# Reading a nanobody interface through its variants

The target was translation initiation factor IF-1 from Ruegeria pomeroyi.

Target sequence: MAKEDTLEFPGVVKELLPNATFRVELENGHEIIAHTAGKMRKNRIRVLAGDKVQVEMTPYDLTKGRINYRFK

Starting nanobody, numbered sequentially rather than by an antibody scheme: QVQLVETGGGLVQPGGSLRLSCTASGFTINDYFMYWVRQAPGKGLEWLSGILPGSGETSYARSVKGRFTISRDNAKNTLYLQMNSLQPDDTAVYFCVKIDKGTLNLLRGSYWGQGTQVTVSS

Modelled complex:
């Protein structure tokens, strides 16, 4: 599966959830459950409620995604 | 009743262009994730493009990025796919897809039109 088949959008972290997952809301109000990318975990980047993030989702399941990075 | 009707397919020479239309009824397209998906003979489904409800941000598969453009006309409740630089590998049935808010899944609960055939051949 090639990585290029994803939807990428900015969103805001609304809530921290168990098992290192996060509820993220996109600009249009859509919510997903996301986990941080390995790069972010490796660099020990913490994600908090209110943070602006870039997420990617598979077009086949829009309920979940991956946080690629945190905007500053 | 949710209905999606795709039109605009046909036979075109390599390098040519087509614009597909998908007229929706029974719902407001601005309120839903909408996709274009295609299926070539003997192959699986291929997601091509999607547009966000409301904000209208778009995403594209790598195979069509730069050649295809998804858009919508909310006044006509119609989704479009402008296809440029068409090649034989673009030959497929093209489907307009409404993603249901409850399932948010391409393969479960989504609503599909009947499709329109695009054939790229010299």
């Amino acid at each position: 599966m090639a990585k290029e088949d994803t939807l990428e959008f900015p969103g805001v972290v609304k809530e921290l959830l168990p098992n290192a997952t996060f509820r993220v809301e996109l600009e249009n109000g859509h919510e997903i459950i996301a986990h941080t990318a390995g790069k972010m975990r490796k660099n020990r980047i913490r994600v908090l409620a209110g943070d602006k993030v870039q997420v990617e989702m598979t077009p086949y399941d829009l309920t979940k995604g991956r946080i690629n990075y945190r905007f500053k | 009743q949710v209905q999606l009707v795709e039109t605009g397919g046909g036979l075109v020479q390599p390098g040519g262009s087509l614009r597909l239309s998908c007229t929706a009824s029974g719902f407001t397209i601005n309120d839903y994730f909408m996709y274009w998906v295609r299926q070539a003979p003997g192959k699986g489904l291929e997601w091509l493009s999607g547009i966000l409800p409301g904000s209208g941000e778009t995403s594209y598969a790598r195979s069509v990025k730069g050649r295809f453009t998804i858009s919508r006309d909310n006044a006509k409740n119609t989704l479009y796919l402008q296809m440029n630089s068409l090649q034989p590998d673009d030959t497929a049935v093209y489907f307009c897809v409404k993603i249901d808010k409850g399932t948010l899944n391409l393969l479960r609960g989504s609503y599909w039109g009947q499709g329109t055939q695009v054939t790229v051949s010299s």

Every structure and outcome here was computed, and none has been tested by experiment.

## 1. P53E

The first variant put glutamate in place of P53, a CDR2 proline whose backbone hydrogen-bonded to target N28. When this mutation was applied, predicted binding fell steeply, and the starting design remained the current lead. No reliable bound arrangement emerged. Proline restricts the backbone, so its removal may have loosened the loop, while the added negative charge may have been unwelcome near target E27.

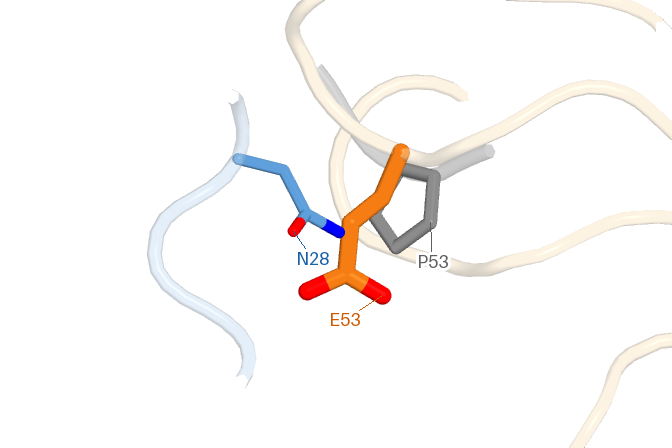
P53E beside target N28, with the old side chain in gray, the new one in orange and the target residue in blue. Each close-up shows one of several predicted models, with close polar atoms joined by dashes; the discussion ignores those that don't recur across predictions.

## 2. L104H

In CDR3, L104 lay against target H30, L62 and T63 and shared a main-chain hydrogen bond with that L62. The L104H substitution reduced predicted affinity and was dropped.

Histidine kept the main-chain bond and added a hydrogen bond to target H30. However, it no longer reached target T63, and the bond from binder P53 to target N28 disappeared. The new polar interaction apparently could not repay what was lost with leucine's nonpolar fit.

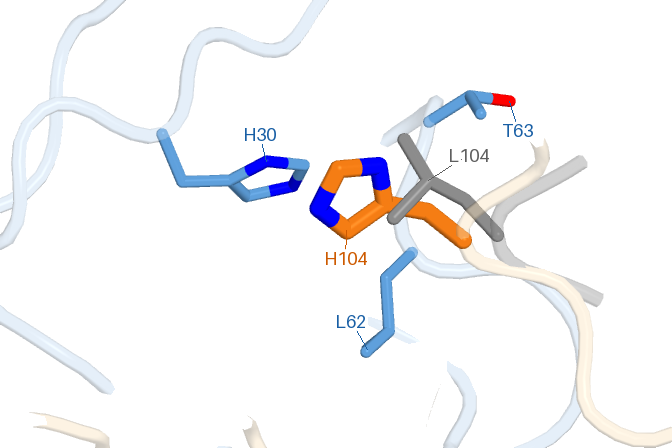
L104H with target H30, L62 and T63.

## 3. L106P

Farther along CDR3, L106 rested against target Y60 and was changed to proline. The calculations indicated that L106P strongly disfavored complex formation, so it was set aside. The variant could not be placed on the target with confidence. Proline lacks both leucine's reach and a backbone NH, so it may have given up the tyrosine contact and distorted the loop.

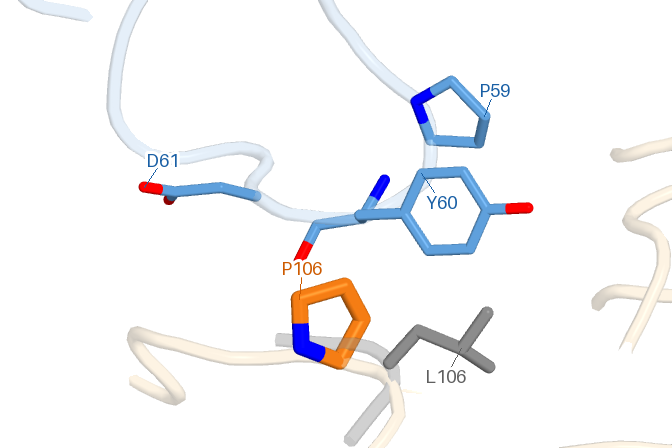
L106P, laid onto the earlier design's pose, with target P59, Y60 and D61.

## 4. L104P

Proline was also tried at binder L104, the leucine touching target H30, L62 and T63. Introducing L104P decreased computed affinity, and the current lead stood. The binding geometry was too uncertain to assign contacts. Together with the histidine variant, this suggested that the site preferred a sizeable nonpolar side chain on a backbone able to pair with target L62.

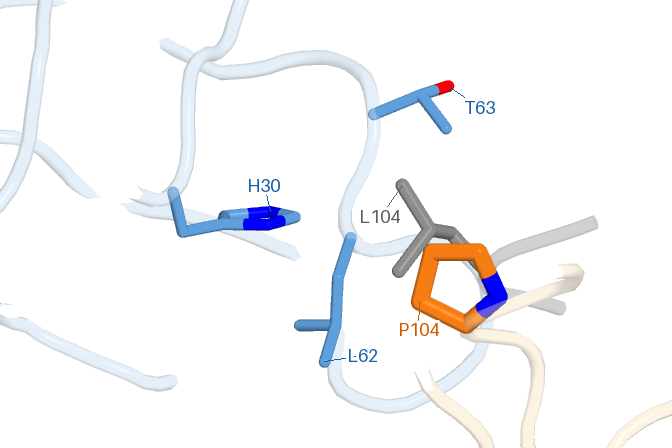
L104P with target H30, L62 and T63.

## 5. E57L

CDR2 residue E57 touched target F9 and held its negative charge close to that of target E27. When it was replaced by leucine, predicted binding went up, and this variant became the current lead.

L57 kept the contact with target F9 and also settled against P10 and E27. The mutation probably helped in two ways, removing repulsion between the carboxylates and offering a hydrocarbon surface to the target's phenylalanine and proline rings.

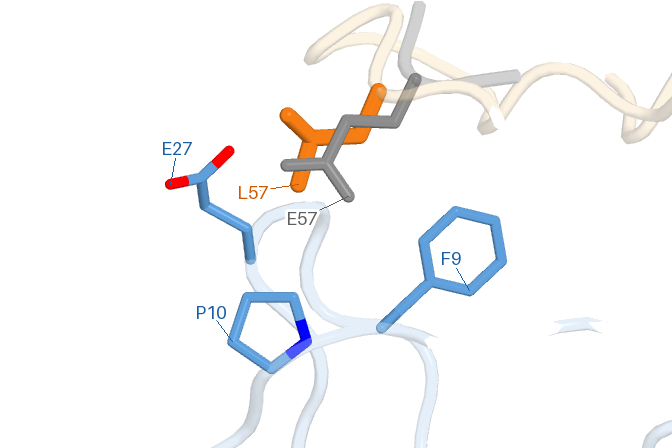
E57L with target F9, P10 and E27.

## 6. S59D

In the current lead, CDR2 residue S59 contacted target L7 and F9 and hydrogen-bonded to the backbone of target E8. The S59D substitution sharply reduced modelled affinity and was rejected.

Aspartate kept the interactions with target L7 and E8 but not F9, while binder L106 gained a main-chain bond to target Y60. These modest shifts hardly explained so large a loss. A plausible cause was the cost of partly burying a carboxylate against a stretch of the target that was already acidic.

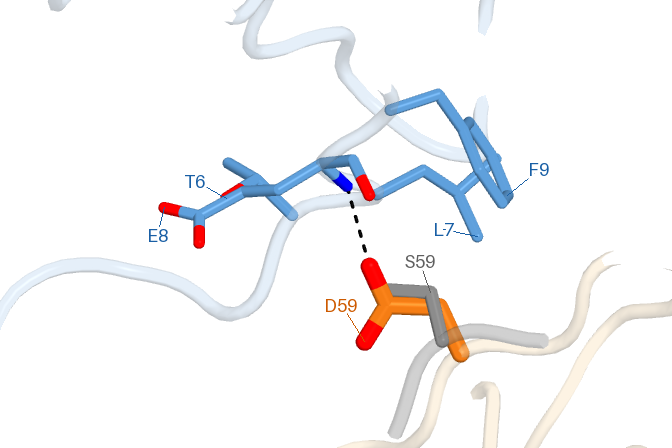
S59D with target T6, L7, E8 and F9.

## 7. F33L and Y35D

Two CDR1 aromatics were changed together, F33 to leucine and Y35 to aspartate. F33 had leaned on target H30 and L62, while Y35 had touched target L7 and P59 and hydrogen-bonded to the latter's backbone. According to the calculations, the pair heavily disfavored the complex, and neither was kept.

No dependable binding mode was found. Losing both rings probably stripped away much of CDR1's contact surface, although the blame could not be divided between the mutations.

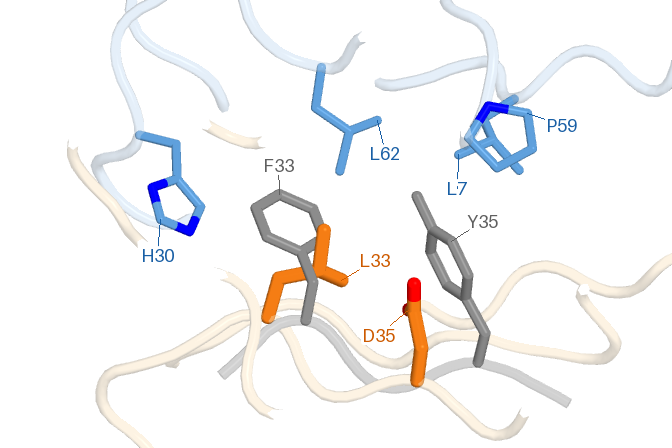
F33L and Y35D with target L7, H30, P59 and L62.

## 8. F33N and S59R

This variant put asparagine at binder F33, which touched target H30 and L62, and arginine at binder S59, which sat along target L7, E8 and F9. Introducing both greatly decreased expected affinity, leaving the current lead in place.

The resulting complex was too uncertain to interpret. A small polar amide may have been a poor substitute for the ring, or arginine may have been too bulky for the serine's site. Either could have sufficed.

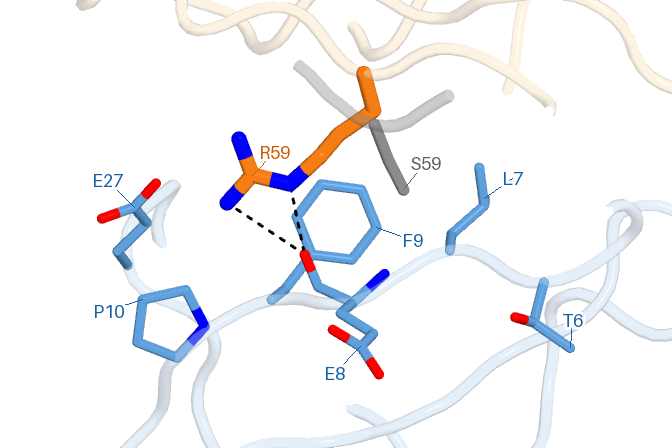
S59R with target T6, L7, E8, F9, P10 and E27.

## 9. L52W

CDR2 residue L52 nestled against target F9 and N28. When it was enlarged to tryptophan, predicted binding dropped a long way, so leucine stayed.

W52 touched target F9 and P10 but not N28. Other interactions vanished too: binder P53 lost its bond to target N28, binder S55 left target E27, and framework W47 left target T6. Such scattered losses suggested that the large ring had pushed the partners out of register.

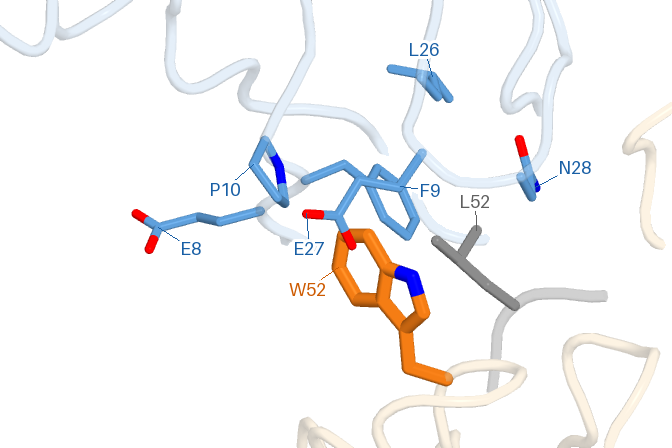
L52W with target E8, F9, P10, L26, E27 and N28.

## 10. N105S

In CDR3, N105 hydrogen-bonded to the backbone of target Y60. The N105S substitution enhanced predicted affinity and joined E57L in the current lead.

Serine preserved that bond, and its neighbor L106 gained a main-chain hydrogen bond with target P59. The shorter side chain may have let the loop draw close enough for the two backbones to pair.

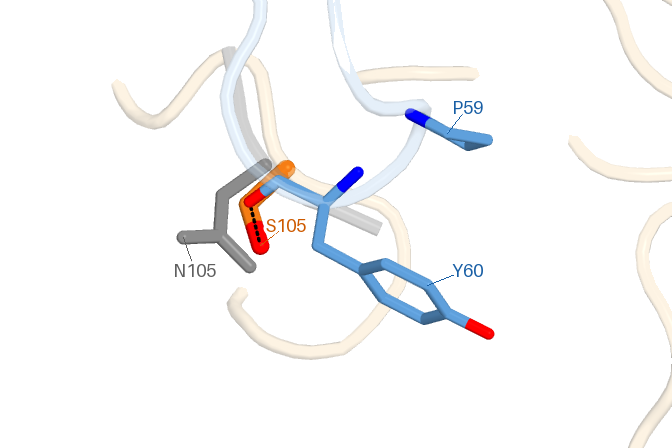
N105S with target P59 and Y60.

## 11. P53E and L57V

Within CDR2, glutamate again replaced P53, whose backbone bonded to target N28, while valine replaced L57, which covered target F9, P10 and E27. The calculations indicated that this combination strongly disfavored association, and it was discarded.

The nanobody had no trustworthy placement. Because P53E alone had been very damaging, it could account for this result, and the effect of L57V remained unknown.

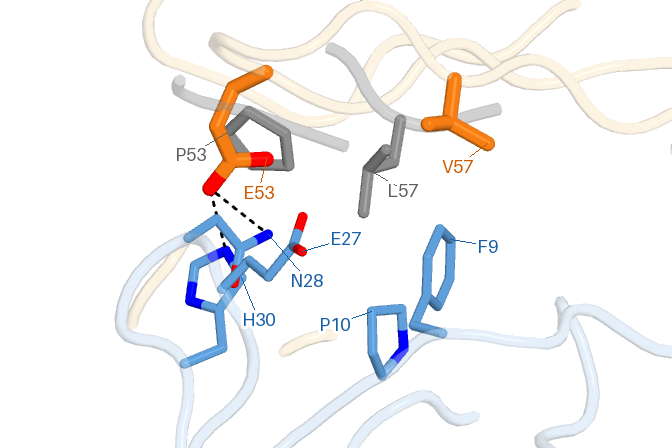
L57V and P53E with target F9, P10, E27, N28 and H30.

## 12. G56S and G102E

Neither G56 in CDR2 nor G102 in CDR3 had a consistent contact with the target. Introducing G56S and G102E together increased computed affinity, and both were carried into the current lead.

S56 only grazed target E27, E102 found no regular partner, and binder F33 gained a contact with target L7. The mutated residues' own contacts did not explain the gain. Replacing flexible glycines may have steadied the loops, but neither mutation could be credited individually.

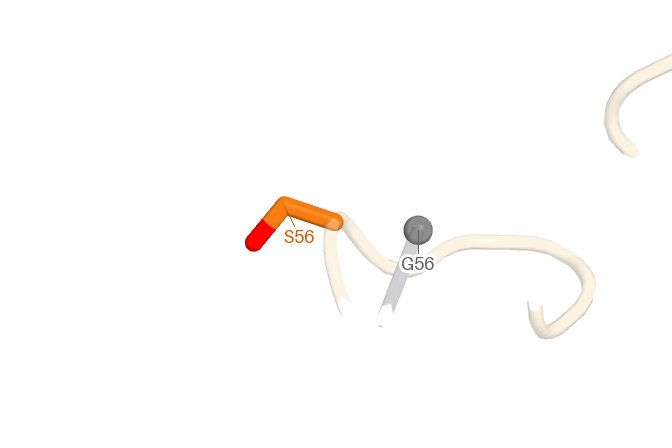
G56S, with no target residue near enough to be drawn.

## 13. L52W

Tryptophan was retried at binder L52, which still contacted target F9 and N28 in the updated lead. With L52W applied, predicted binding again fell steeply, and the mutation was not adopted. This time no credible bound structure was obtained. The intervening mutations had apparently made no room for a larger residue.

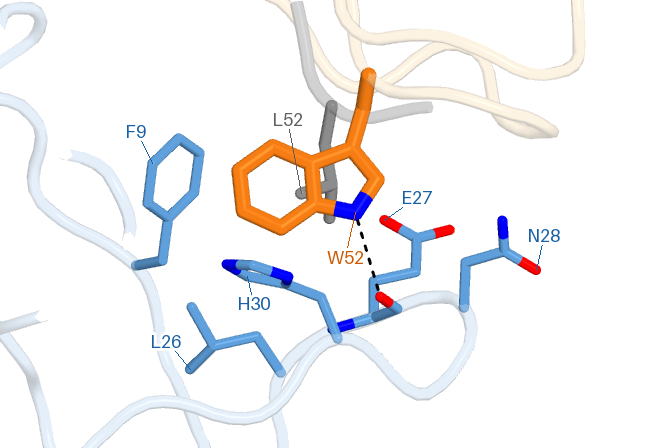
L52W with target F9, L26, E27, N28 and H30.

## 14. L52S

The same binder leucine, lying against target F9 and N28, was next shortened to serine. The L52S substitution severely reduced modelled affinity, and the current lead was retained.

The bound orientation was left unresolved. Serine probably could not cover the target's F9 ring as leucine had. With both larger and smaller replacements faring poorly, the position seemed to require a nonpolar side chain of intermediate size.

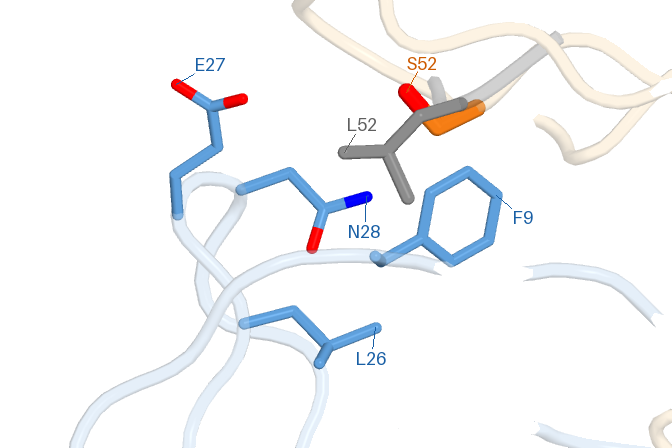
L52S with target F9, L26, E27 and N28.

## 15. S56D

Binder S56, which only brushed target E27, was changed to aspartate. The calculations indicated that S56D was roughly neutral toward complex formation, so the current lead kept its serine.

D56 made the same glancing contact, and binder S59 gained a hydrogen bond to the backbone of target T6. The charge was probably tolerated because this peripheral position left it exposed to water.

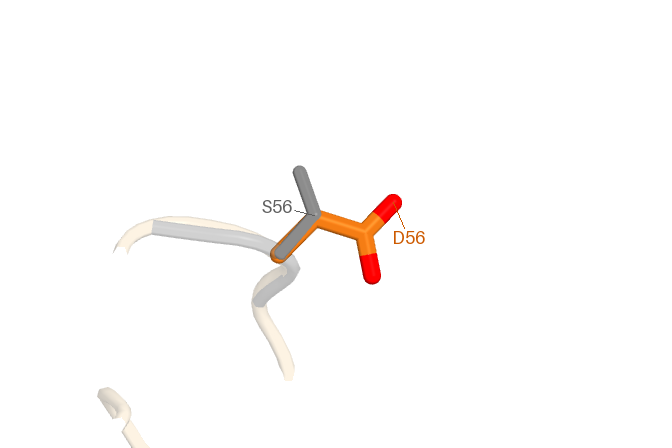
S56D, with no target residue close enough to be shown.

## 16. P53D

Aspartate was then tried at binder P53, the proline whose backbone bonded to target N28. Introducing P53D greatly decreased predicted affinity, and proline was kept.

D53 retained the backbone bond and added another hydrogen bond to target N28, but binder S55 no longer lay against target E27. As with glutamate, lost rigidity or an acid near that target carboxylate may have been responsible. An extra hydrogen bond was again a poor guide to the outcome.

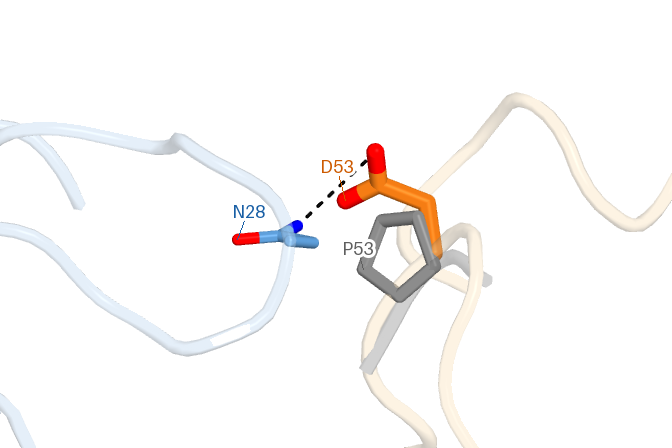
P53D with target N28.

## 17. S59T and S105T

Two binder serines became threonines. S59 had touched target L7 and bonded to the backbone of target E8, while S105 had bonded to the backbone of target Y60. When both mutations were applied, expected binding went down sharply, and neither was retained.

Both hydrogen bonds disappeared, with T59 resting on target L7 and F9 and T105 on target D61. Binder L106 gained a main-chain bond to target Y60, but binder F33 and Y35 lost target L7, and binder W47 lost target T6. An added methyl group may have displaced the hydroxyl at either site or both.

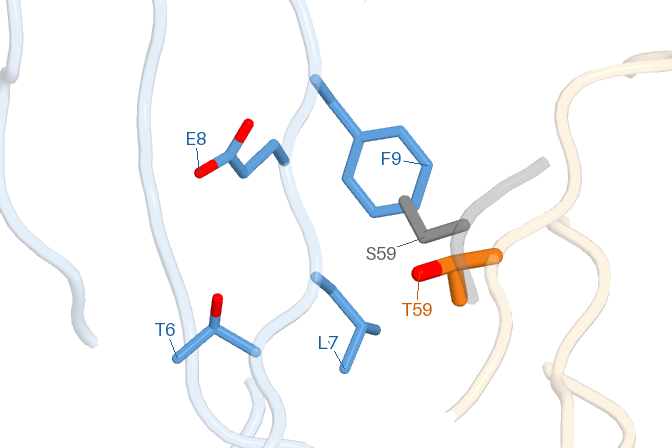
S59T with target T6, L7, E8 and F9.

## 18. S55T

CDR2 residue S55 lay against target E27 and hydrogen-bonded to it. The S55T substitution was about neutral for predicted affinity, so the current lead did not change.

Threonine gave up the hydrogen bond but touched both target E27 and N28, while binder S59 gained a bond to the backbone of target T6. The gains and the loss seemed to cancel.

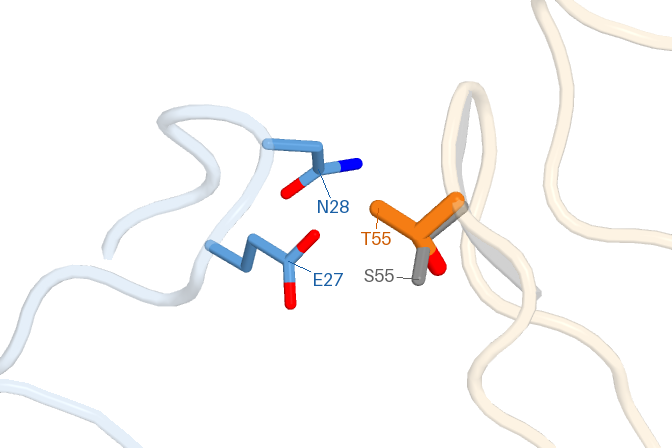
S55T with target E27 and N28.

## What the predictions favor

The best design overall carried G56S, E57L, G102E and N105S. It ranked far above the start in predicted binding, with a confidently modelled interface.

Final sequence: QVQLVETGGGLVQPGGSLRLSCTASGFTINDYFMYWVRQAPGKGLEWLSGILPGSSLTSYARSVKGRFTISRDNAKNTLYLQMNSLQPDDTAVYFCVKIDKETLSLLRGSYWGQGTQVTVSS

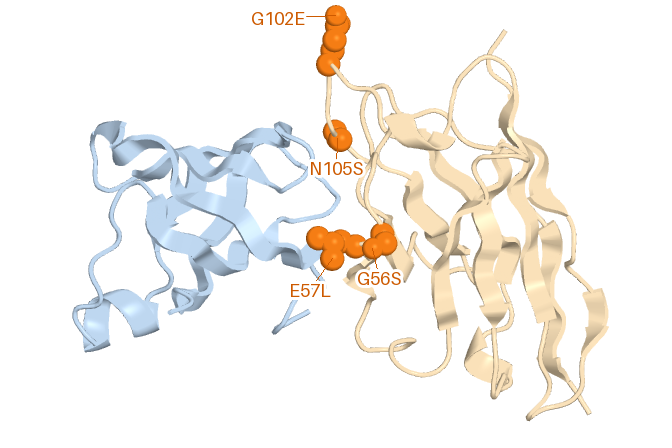
The whole final complex, with the target in pale blue, the binder in pale orange and the side chains that differ from the start as orange spheres.

The predictions favored a binder that covered the target's nonpolar residues with closely fitting side chains. Leucines at binder positions 52 and 57 served the patch around target F9, while those at 104 and 106 met target L62 and Y60. Binder aromatics F33 and Y35 spanned target L7, H30, P59 and L62, although they were only ever changed in double mutants. Framework W47 also contacted the target but was never varied.

Around these contacts, the calculations favored proline at binder position 53 and serines at 59 and 105, small enough to hydrogen-bond neatly to the target's backbone. Binder positions 55 and 56 accepted modest changes, and S56 and E102 were supported only as a pair.

The changes to avoid, by these predictions, were acids at binder positions 53, 57 and 59, prolines at 104 and 106, histidine at 104, a much larger or smaller residue at 52, and threonines at 59 and 105 together. Good fit and compatible charge appeared to count for more than an added hydrogen bond.